The target is antibiotic biosynthesis monooxygenase from Actinomycetota.

Target sequence: MQAAGVTDDSARVVTVFRSRLREDAGANGYYELTAKLDARARAMPGFVDAKTFTAADGERVTVVTFDNAEHQRAWGQDPEHREAQRRGREEFYSEYSISVCEERHRGVFRRG

Starting binder sequence: NDDPSDAGLSPAQKYKKRQYRRHNALGEIVQQLIIAYNAQPDKNSPKARRIKTVLDKLLRIAHRMAKEIKKLP

Folding the sequences together gives this model.
């Protein structure tokens, strides 16, 4: 059994990143850098999935899933990922928020 | 273009704002092409090469647009 106060490190971890872009984000290199980071995340151990949605009002949501907390932490500590986060505050985003969540349940439906 | 966020902007400011929007739209296409290229199992396949050809052309256009937008008043 896990020690008292320890999270379930075997649970998948889902990160929800919400953002709005500066008008000049593309001119500052946003789209190229985020595509590079997408490829890098997909090469990380434990990567499960990532997808970005854009709402009609322009808000963007990226959902990234890793198979456990250790692998998600490794992505969070990746030097190129951290550098992109630092650039984001200066050059890409007018606002953002990040939620890192343990997955409690997953259901899947696909019409066959 | 009667976007409410344009209230108080000069014609030149409205033009620059529109060019940034056009550039961002192109940037989203570039992003999807980079993702699609990176997802190709064989970077030398005819499909991967076609993606790369279009991607390279759009990148050159996007970079030129960004330079021109930054020259605008």
């Amino acid at each position: 059994m896990q020690a008292a106060g320890v999270t379930d490190d075997s649970a998948r971890v889902v990160t929800v990143f919400r953002s709005r872009l500066r008008e000049d984000a593309g001119a500052n290199g946003y789209y190229e850098l985020t595509a590079k980071l997408d490829a890098r995340a997909r090469a990380m151990p434990g990567f499960v999935d990532a997808k970005t949605f854009t709402a009609a009002d322009g808000e963007r949501v990226t959902v990234v899933t890793f198979d456990n907390a250790e692998h998600q932490r490794a992505w969070g500590q990746d030097p190129e990922h951290r550098e992109a986060q630092r650039r984001g505050r200066e050059e890409f985003y007018s606002e953002y928020s990040i939620s890192v969540c343990e997955e409690r349940h997953r259901g899947v439906f696909r019409r066959g | 273009n009667d976007d409410p966020s344009d209230a108080g902007l000069s014609p030149a400011q409205k033009y620059k704002k529109r060019q940034y929007r056009r550039h961002n739209a192109l940037g989203e296409i570039v992003q999807q092409l980079i993702i699609a290229y990176n997802a190709q199992p064989d970077k030398n396949s005819p499909k991967a090469r076609r993606i790369k050809t279009v991607l390279d052309k759009l990148l050159r256009i996007a970079h030129r647009m960004a330079k021109e937008i930054k020259k605008l008043p």

All structures and binding outcomes here are computed predictions, not experimental measurements.

## Candidate 1: position 62

Should we prioritize A to T at position 62, where the alanine in the binder's second helix has no steady contact with the target?

Yes, predicted binding rises sharply, and this candidate becomes the reference, the best design so far and the basis for further substitutions. The threonine makes no lasting contact either, so the contacts do not explain the gain.

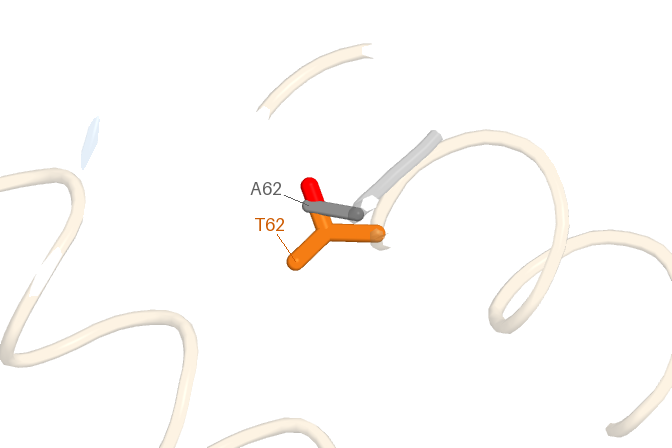
A to T at position 62, old side chain gray and new orange, with no target residue (blue in other close-ups) near enough to draw. Dashes in these pictures mark polar contacts in a single prediction; the description keeps to bonds found in a majority of the models.

## Candidate 2: positions 24 and 70

Should we expect improvement from N to L at position 24 with K to Y at position 70? In the binder's first helix, N24 hydrogen-bonds to the backbone of target E23 and G26, and both bonds to and rests against target Y31. In its second, K70 grazes target A27 and N28.

No, expect a steep decline. The candidate cannot be placed confidently on the target. Leucine's side chain cannot form hydrogen bonds, a plausible cause, though neither substitution is tested alone.

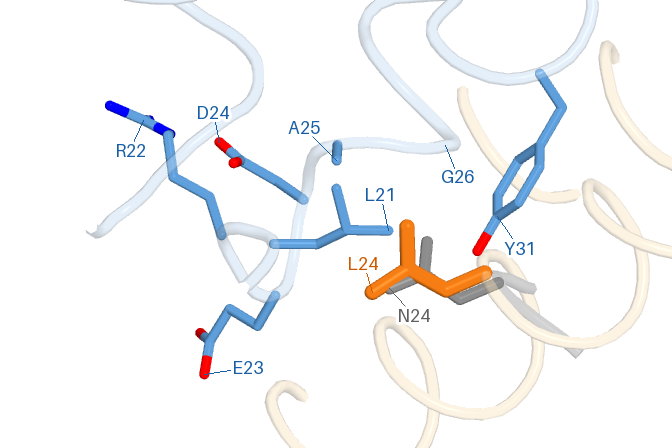
N to L at position 24, overlaid on the reference pose beside target L21 through G26 and Y31.

## Candidate 3: position 28

How would E to D at position 28 change the interaction? This first-helix glutamate lies against target Y31, hydrogen-bonds to it and forms a salt bridge with target R60.

It is predicted to weaken it greatly. Aspartate keeps the salt bridge but loses Y31, while binder H23 and I34 lose contact with target A27 and E32, respectively. The charge is unchanged, so the shorter reach probably matters.

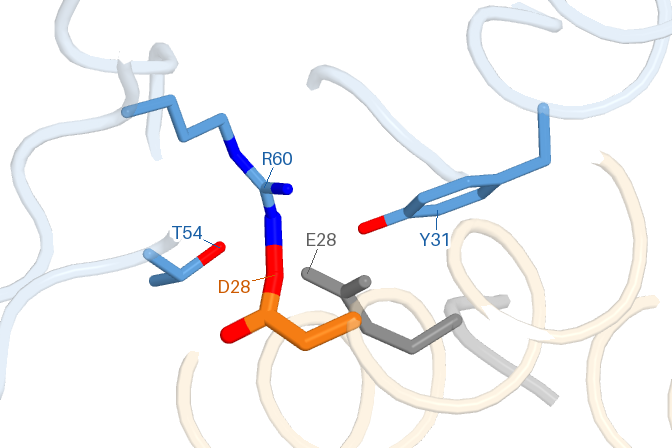
E to D at position 28, with target Y31, T54 and R60.

## Candidate 4: position 27

Is G to V at position 27 worth prioritizing, given that this first-helix glycine only brushes target Y31?

No, predicted binding falls sharply, and no reliable bound arrangement emerges. Glycine may let the helix approach so closely that a branched side chain has no room.

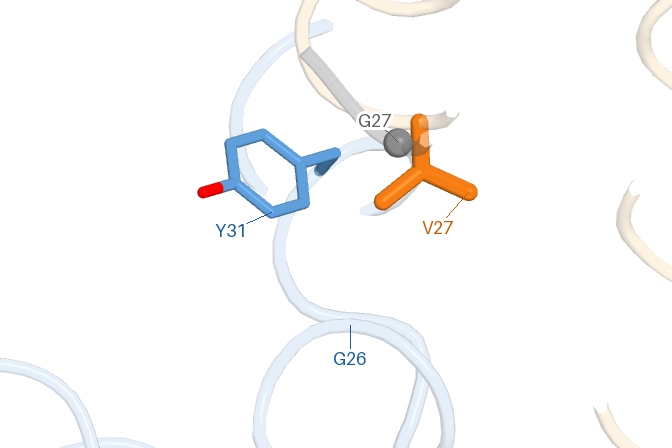
G to V at position 27, with target G26 and Y31.

## Candidate 5: position 23

If we introduce H to L at position 23, where the first-helix histidine rests on target G26 and A27, should the binder improve?

Yes, improvement is expected, and this candidate becomes the reference. Leucine touches the same residues. A nonpolar side chain probably suits this small glycine and alanine surface better than a polar ring does.

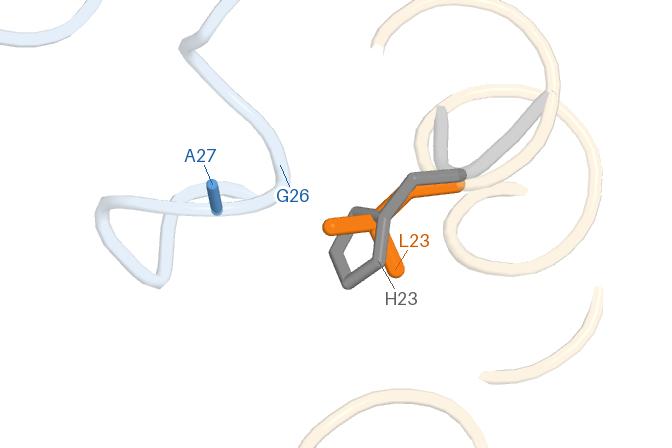
H to L at position 23, with target G26 and A27.

## Candidate 6: positions 28 and 31

How would E to I at position 28 with Q to H at position 31 affect the interaction? Both first-helix residues contact target Y31. Binder E28 also hydrogen-bonds to it and pairs with target R60, while binder Q31 hydrogen-bonds to R60.

They are predicted to weaken it. Isoleucine stays against Y31, and histidine contacts and hydrogen-bonds to target Y31, T34 and A35. However, the links to R60 disappear, as does binder N24's backbone hydrogen bond with Y31. These losses may outweigh the gains, but each substitution's share is unknown.

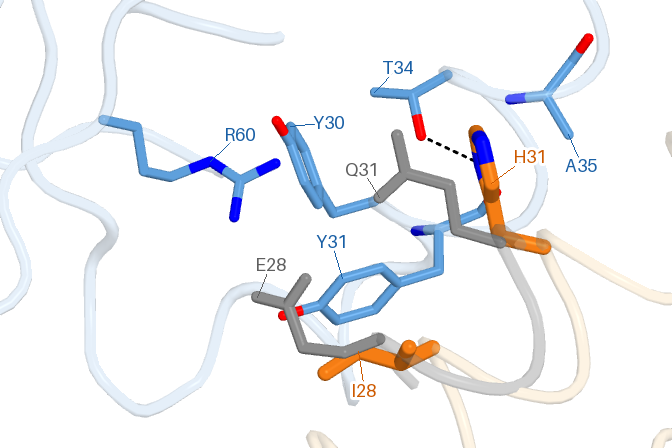
E to I at position 28 and Q to H at position 31, with target Y30, Y31, T34, A35 and R60.

## Candidate 7: position 27

Should we prioritize G to N at position 27, replacing the glycine that skims target Y31 with a polar residue?

No, modelled binding drops steeply, with no dependable placement on the target. Since polar asparagine fares like nonpolar valine, size is the likelier problem.

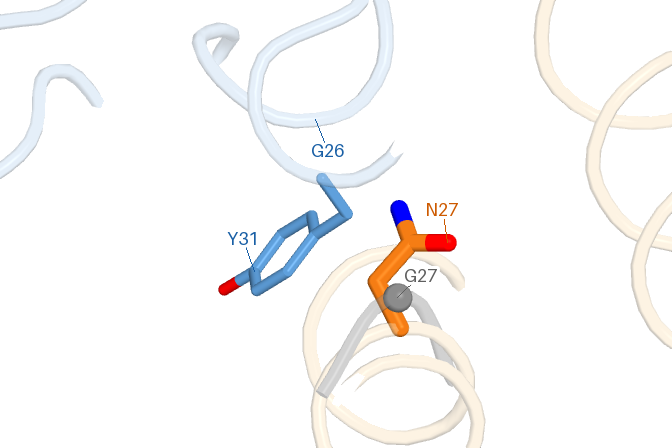
G to N at position 27, with target G26 and Y31.

## Candidate 8: positions 17 and 38

Should we expect a better binder from K to R at position 17 with N to S at position 38? Toward opposite ends of the binder's first helix, K17 leans on target E23 and N38 lightly touches target A35 and A39.

Yes, improvement is expected, and both substitutions enter the reference. Arginine keeps the E23 contact and adds a salt bridge, serine grazes A39, and binder Q31 now settles against target T34 and A35. The salt bridge is a plausible contributor, but no candidate isolates it.

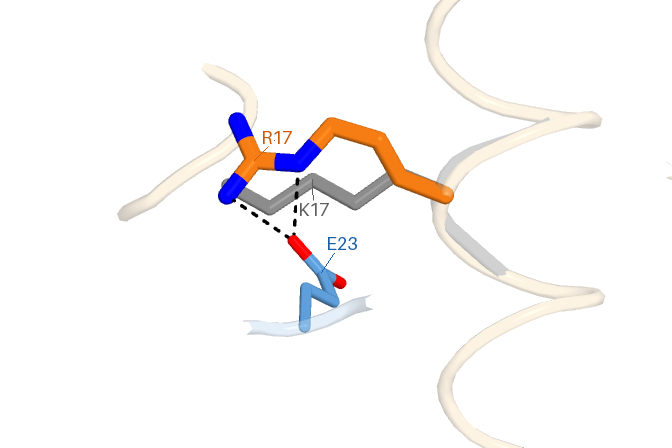
K to R at position 17, with target E23.

## Candidate 9: position 63

How would H to Q at position 63 change the interaction? This second-helix histidine sits against target E32 and hydrogen-bonds to it.

It is predicted to weaken it. Glutamine keeps the contact without the hydrogen bond, which may account for the decline. Packing also loosens between binder N24 and target Y31, and between binder Q31 and target Y31 and T34.

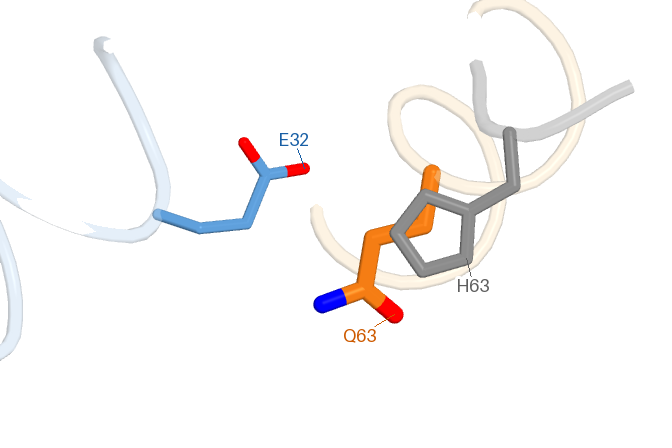
H to Q at position 63, with target E32.

## Candidate 10: position 1

Does N to S at position 1 deserve priority? The asparagine begins the binder's opening loop and has no steady target contact.

There is no particular reason to favor it, as predicted binding is about the same. Serine likewise stays off the interface, and the reference stands.

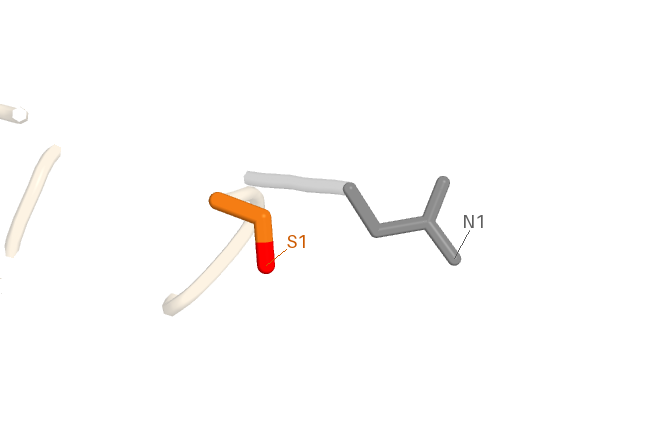
N to S at position 1, with the old binder overlaid on the new pose and no target residue near enough to draw.

## Candidate 11: position 25

If we introduce A to R at position 25, a first-helix site without a stable target contact, should the binder improve?

No, expect no meaningful change. Arginine finds no partner on the target. Binder E28 loses its hydrogen bond to target Y31, and binder Q31 its contact with target T34, apparently at little cost. The reference keeps alanine.

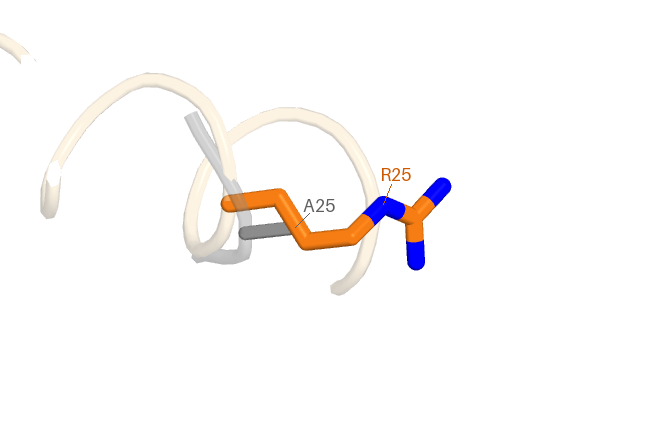
A to R at position 25, with no target residue close enough to show.

## Candidate 12: position 57

How would K to E at position 57 alter the interaction, given that this second-helix lysine has no consistent target contact?

The prediction is that it would hardly change it. Glutamate does not engage the target either, which probably makes the charge reversal harmless. It is not carried forward.

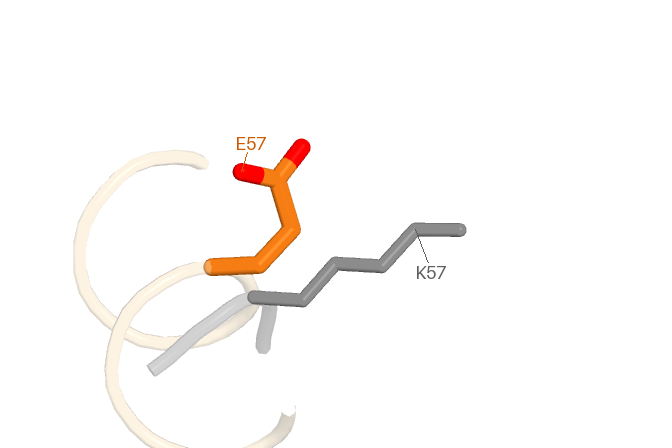
K to E at position 57, with no target residue close enough to show.

## Candidate 13: position 34

Should we prioritize I to S at position 34, where the first-helix isoleucine nestles against target E32 and A35?

No, predicted binding falls. Serine reaches only A35, and binder Q31 loses its packing against target Y31, T34 and A35. The larger nonpolar side chain seems both to cover the target helix and to steady nearby contacts.

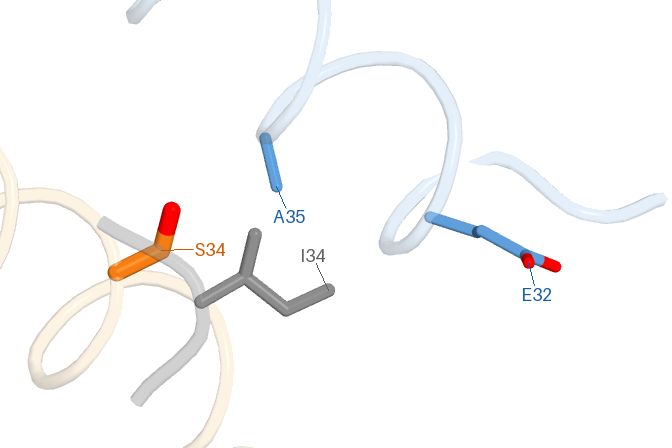
I to S at position 34, with target E32 and A35.

## Candidate 14: position 63

Should we expect improvement from H to Y at position 63, replacing the histidine that touches and hydrogen-bonds to target E32?

No, expect a large decline. Tyrosine holds no steady target contact, and binder Q31 loses target T34. The larger ring may not fit where histidine does. Glutamine, which at least stays against E32, costs less.

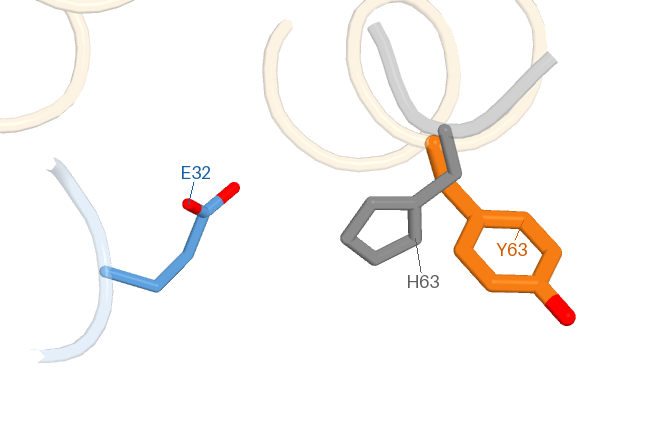
H to Y at position 63, with target E32.

## Candidate 15: positions 34 and 63

How would I to E at position 34 with H to R at position 63 change the interaction? Binder I34 lies against target E32 and A35, while binder H63 touches and hydrogen-bonds to E32.

They are predicted to weaken it. Arginine forms a salt bridge with E32, but the new glutamate contacts only A35, and binder Q31 loses its packing against target Y31, T34 and A35. The resemblance to serine at position 34 suggests that losing isoleucine contributes, leaving arginine's own effect unknown.

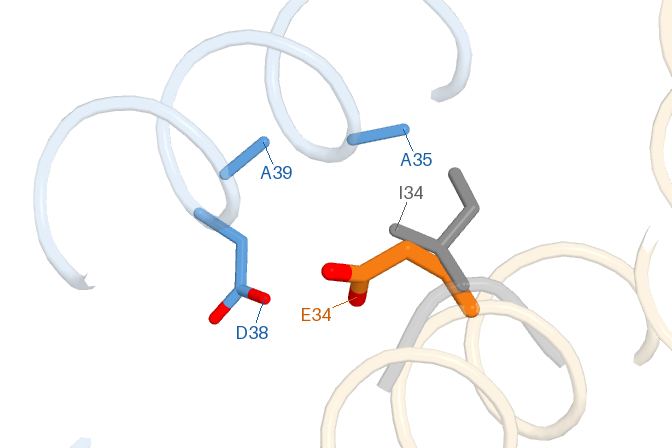
I to E at position 34, with the old binder overlaid on the new pose beside target A35, D38 and A39.

## Candidate 16: positions 27 and 31

Should we prioritize G to Q at position 27 with Q to A at position 31? Binder G27 just brushes target Y31, while binder Q31 spans target Y31, T34 and A35.

No, predicted binding falls sharply. The new glutamine contacts target G26 and Y31 and hydrogen-bonds to the G26 backbone, but alanine retains only Y31. Binder L23 loses G26, and binder N24 and E28 lose their hydrogen bonds with Y31. Crowding at position 27 would fit the earlier candidates, though shortening position 31 may also hurt.

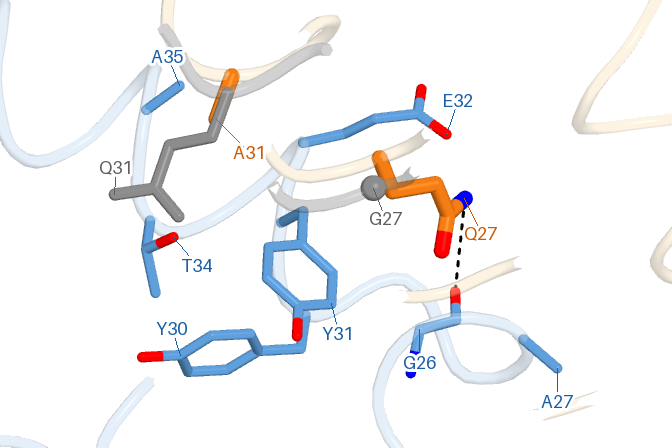
G to Q at position 27 and Q to A at position 31, with target residues including G26, Y31, T34 and A35.

## Candidate 17: position 23

If we introduce L to V at position 23, where leucine covers target G26 and A27, should the binder improve?

No, expect little change, so the reference keeps leucine. Valine covers the same patch, although binder N24 and E28 lose their hydrogen bonds with target Y31. Either nonpolar side chain appears to serve.

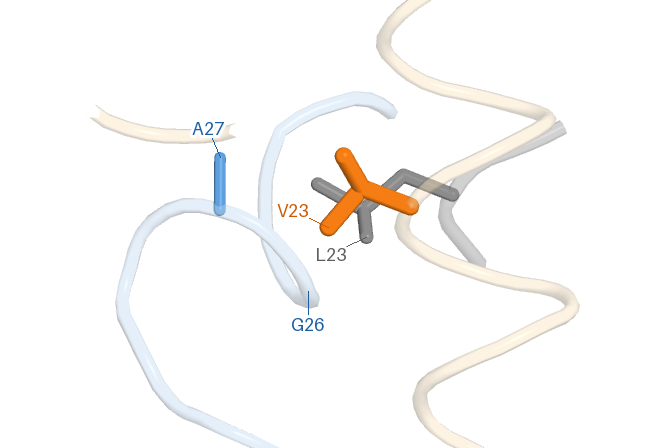
L to V at position 23, with target G26 and A27.

## Candidate 18: position 28

How would E to R at position 28 affect the interaction? The glutamate touches and hydrogen-bonds to target Y31 and pairs with positively charged target R60.

It is predicted to leave it much the same, and the reference stands. Arginine rests against Y31 without the hydrogen bond or salt bridge. Binder Q31 trades packing for a hydrogen bond at target T34, binder N24 loses its bond with Y31, and binder H63 loses packing against target E32. Set beside aspartate's result, this suggests that reaching Y31 matters more than charge.

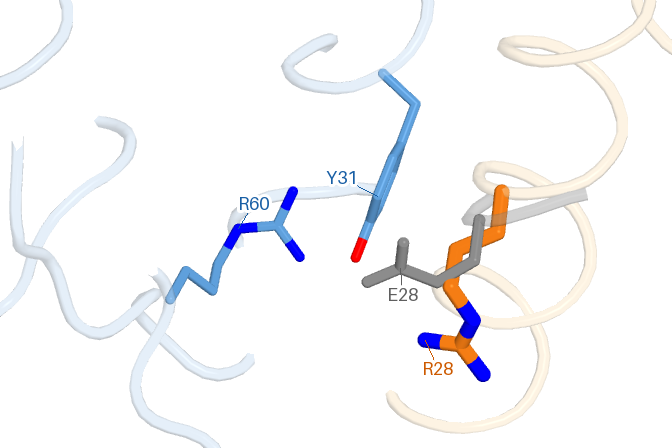
E to R at position 28, with target Y31 and R60.

## Candidate 19: position 30

Is V to N at position 30 worth prioritizing, given that this first-helix valine only grazes target E32?

No, predicted binding drops steeply. The binder shifts on the target, leaving asparagine in faint contact with target Y31. Hydrogen bonds from binder N24 to target Y31 and binder H63 to target E32 vanish, and binder Q31 loses target T34. Valine may help hold the binder's helices in position, a role that polar asparagine would fill poorly.

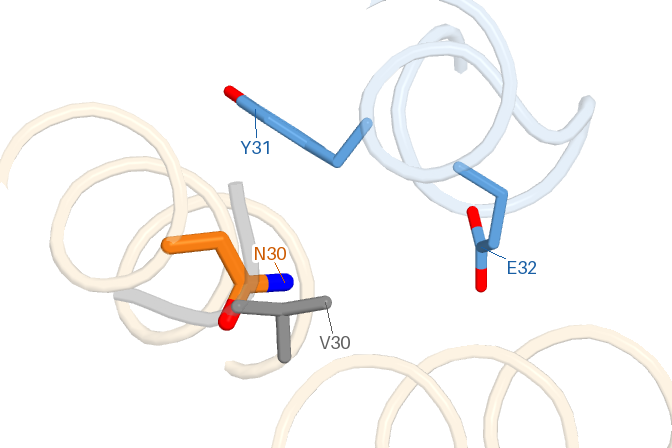
V to N at position 30, with target Y31 and E32.

## What the predictions favor

The best design is candidate 8, predicted to bind far better than the start. It carries A to T at position 62, H to L at position 23, K to R at position 17 and N to S at position 38.

Final binder sequence: NDDPSDAGLSPAQKYKRRQYRRLNALGEIVQQLIIAYSAQPDKNSPKARRIKTVLDKLLRITHRMAKEIKKLP

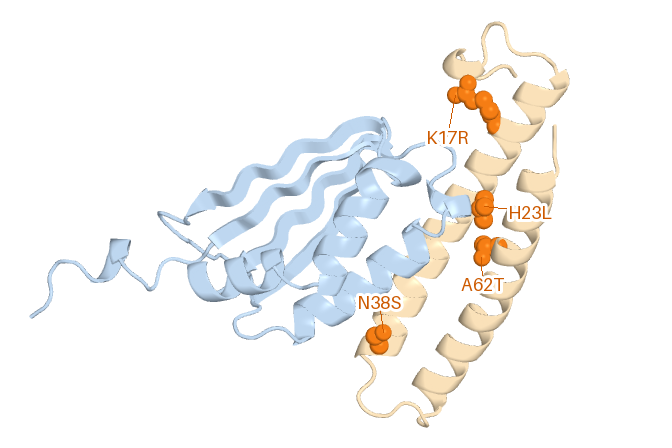
The whole final complex, target pale blue and binder pale orange, with side chains that differ from the start as orange spheres.

The predictions favor a first helix lying close along the target from E23 to D38. Near its start, they favor nonpolar leucine or valine at binder position 23 over target G26 and A27, with binder N24 hydrogen-bonding to the target backbone. Binder R17, paired with target E23, is favored together with binder S38.

Around target Y31, they favor glycine at binder position 27 and a side chain at 28 long enough to reach the tyrosine, whether glutamate or arginine. Binder Q31 and the bulky, nonpolar I34 cover the target helix, while binder H63 hydrogen-bonds to target E32. Binder Y20, I35, L59 and A66 add packing, though alternatives there are untested. Binder V30 and T62 matter greatly despite little or no direct contact.

The predictions argue against adding bulk at binder position 27, shortening 28, making 30 or 34 polar, or replacing H63 with glutamine or tyrosine. A new hydrogen bond or salt bridge is no guarantee of a predicted gain when the surrounding contacts loosen.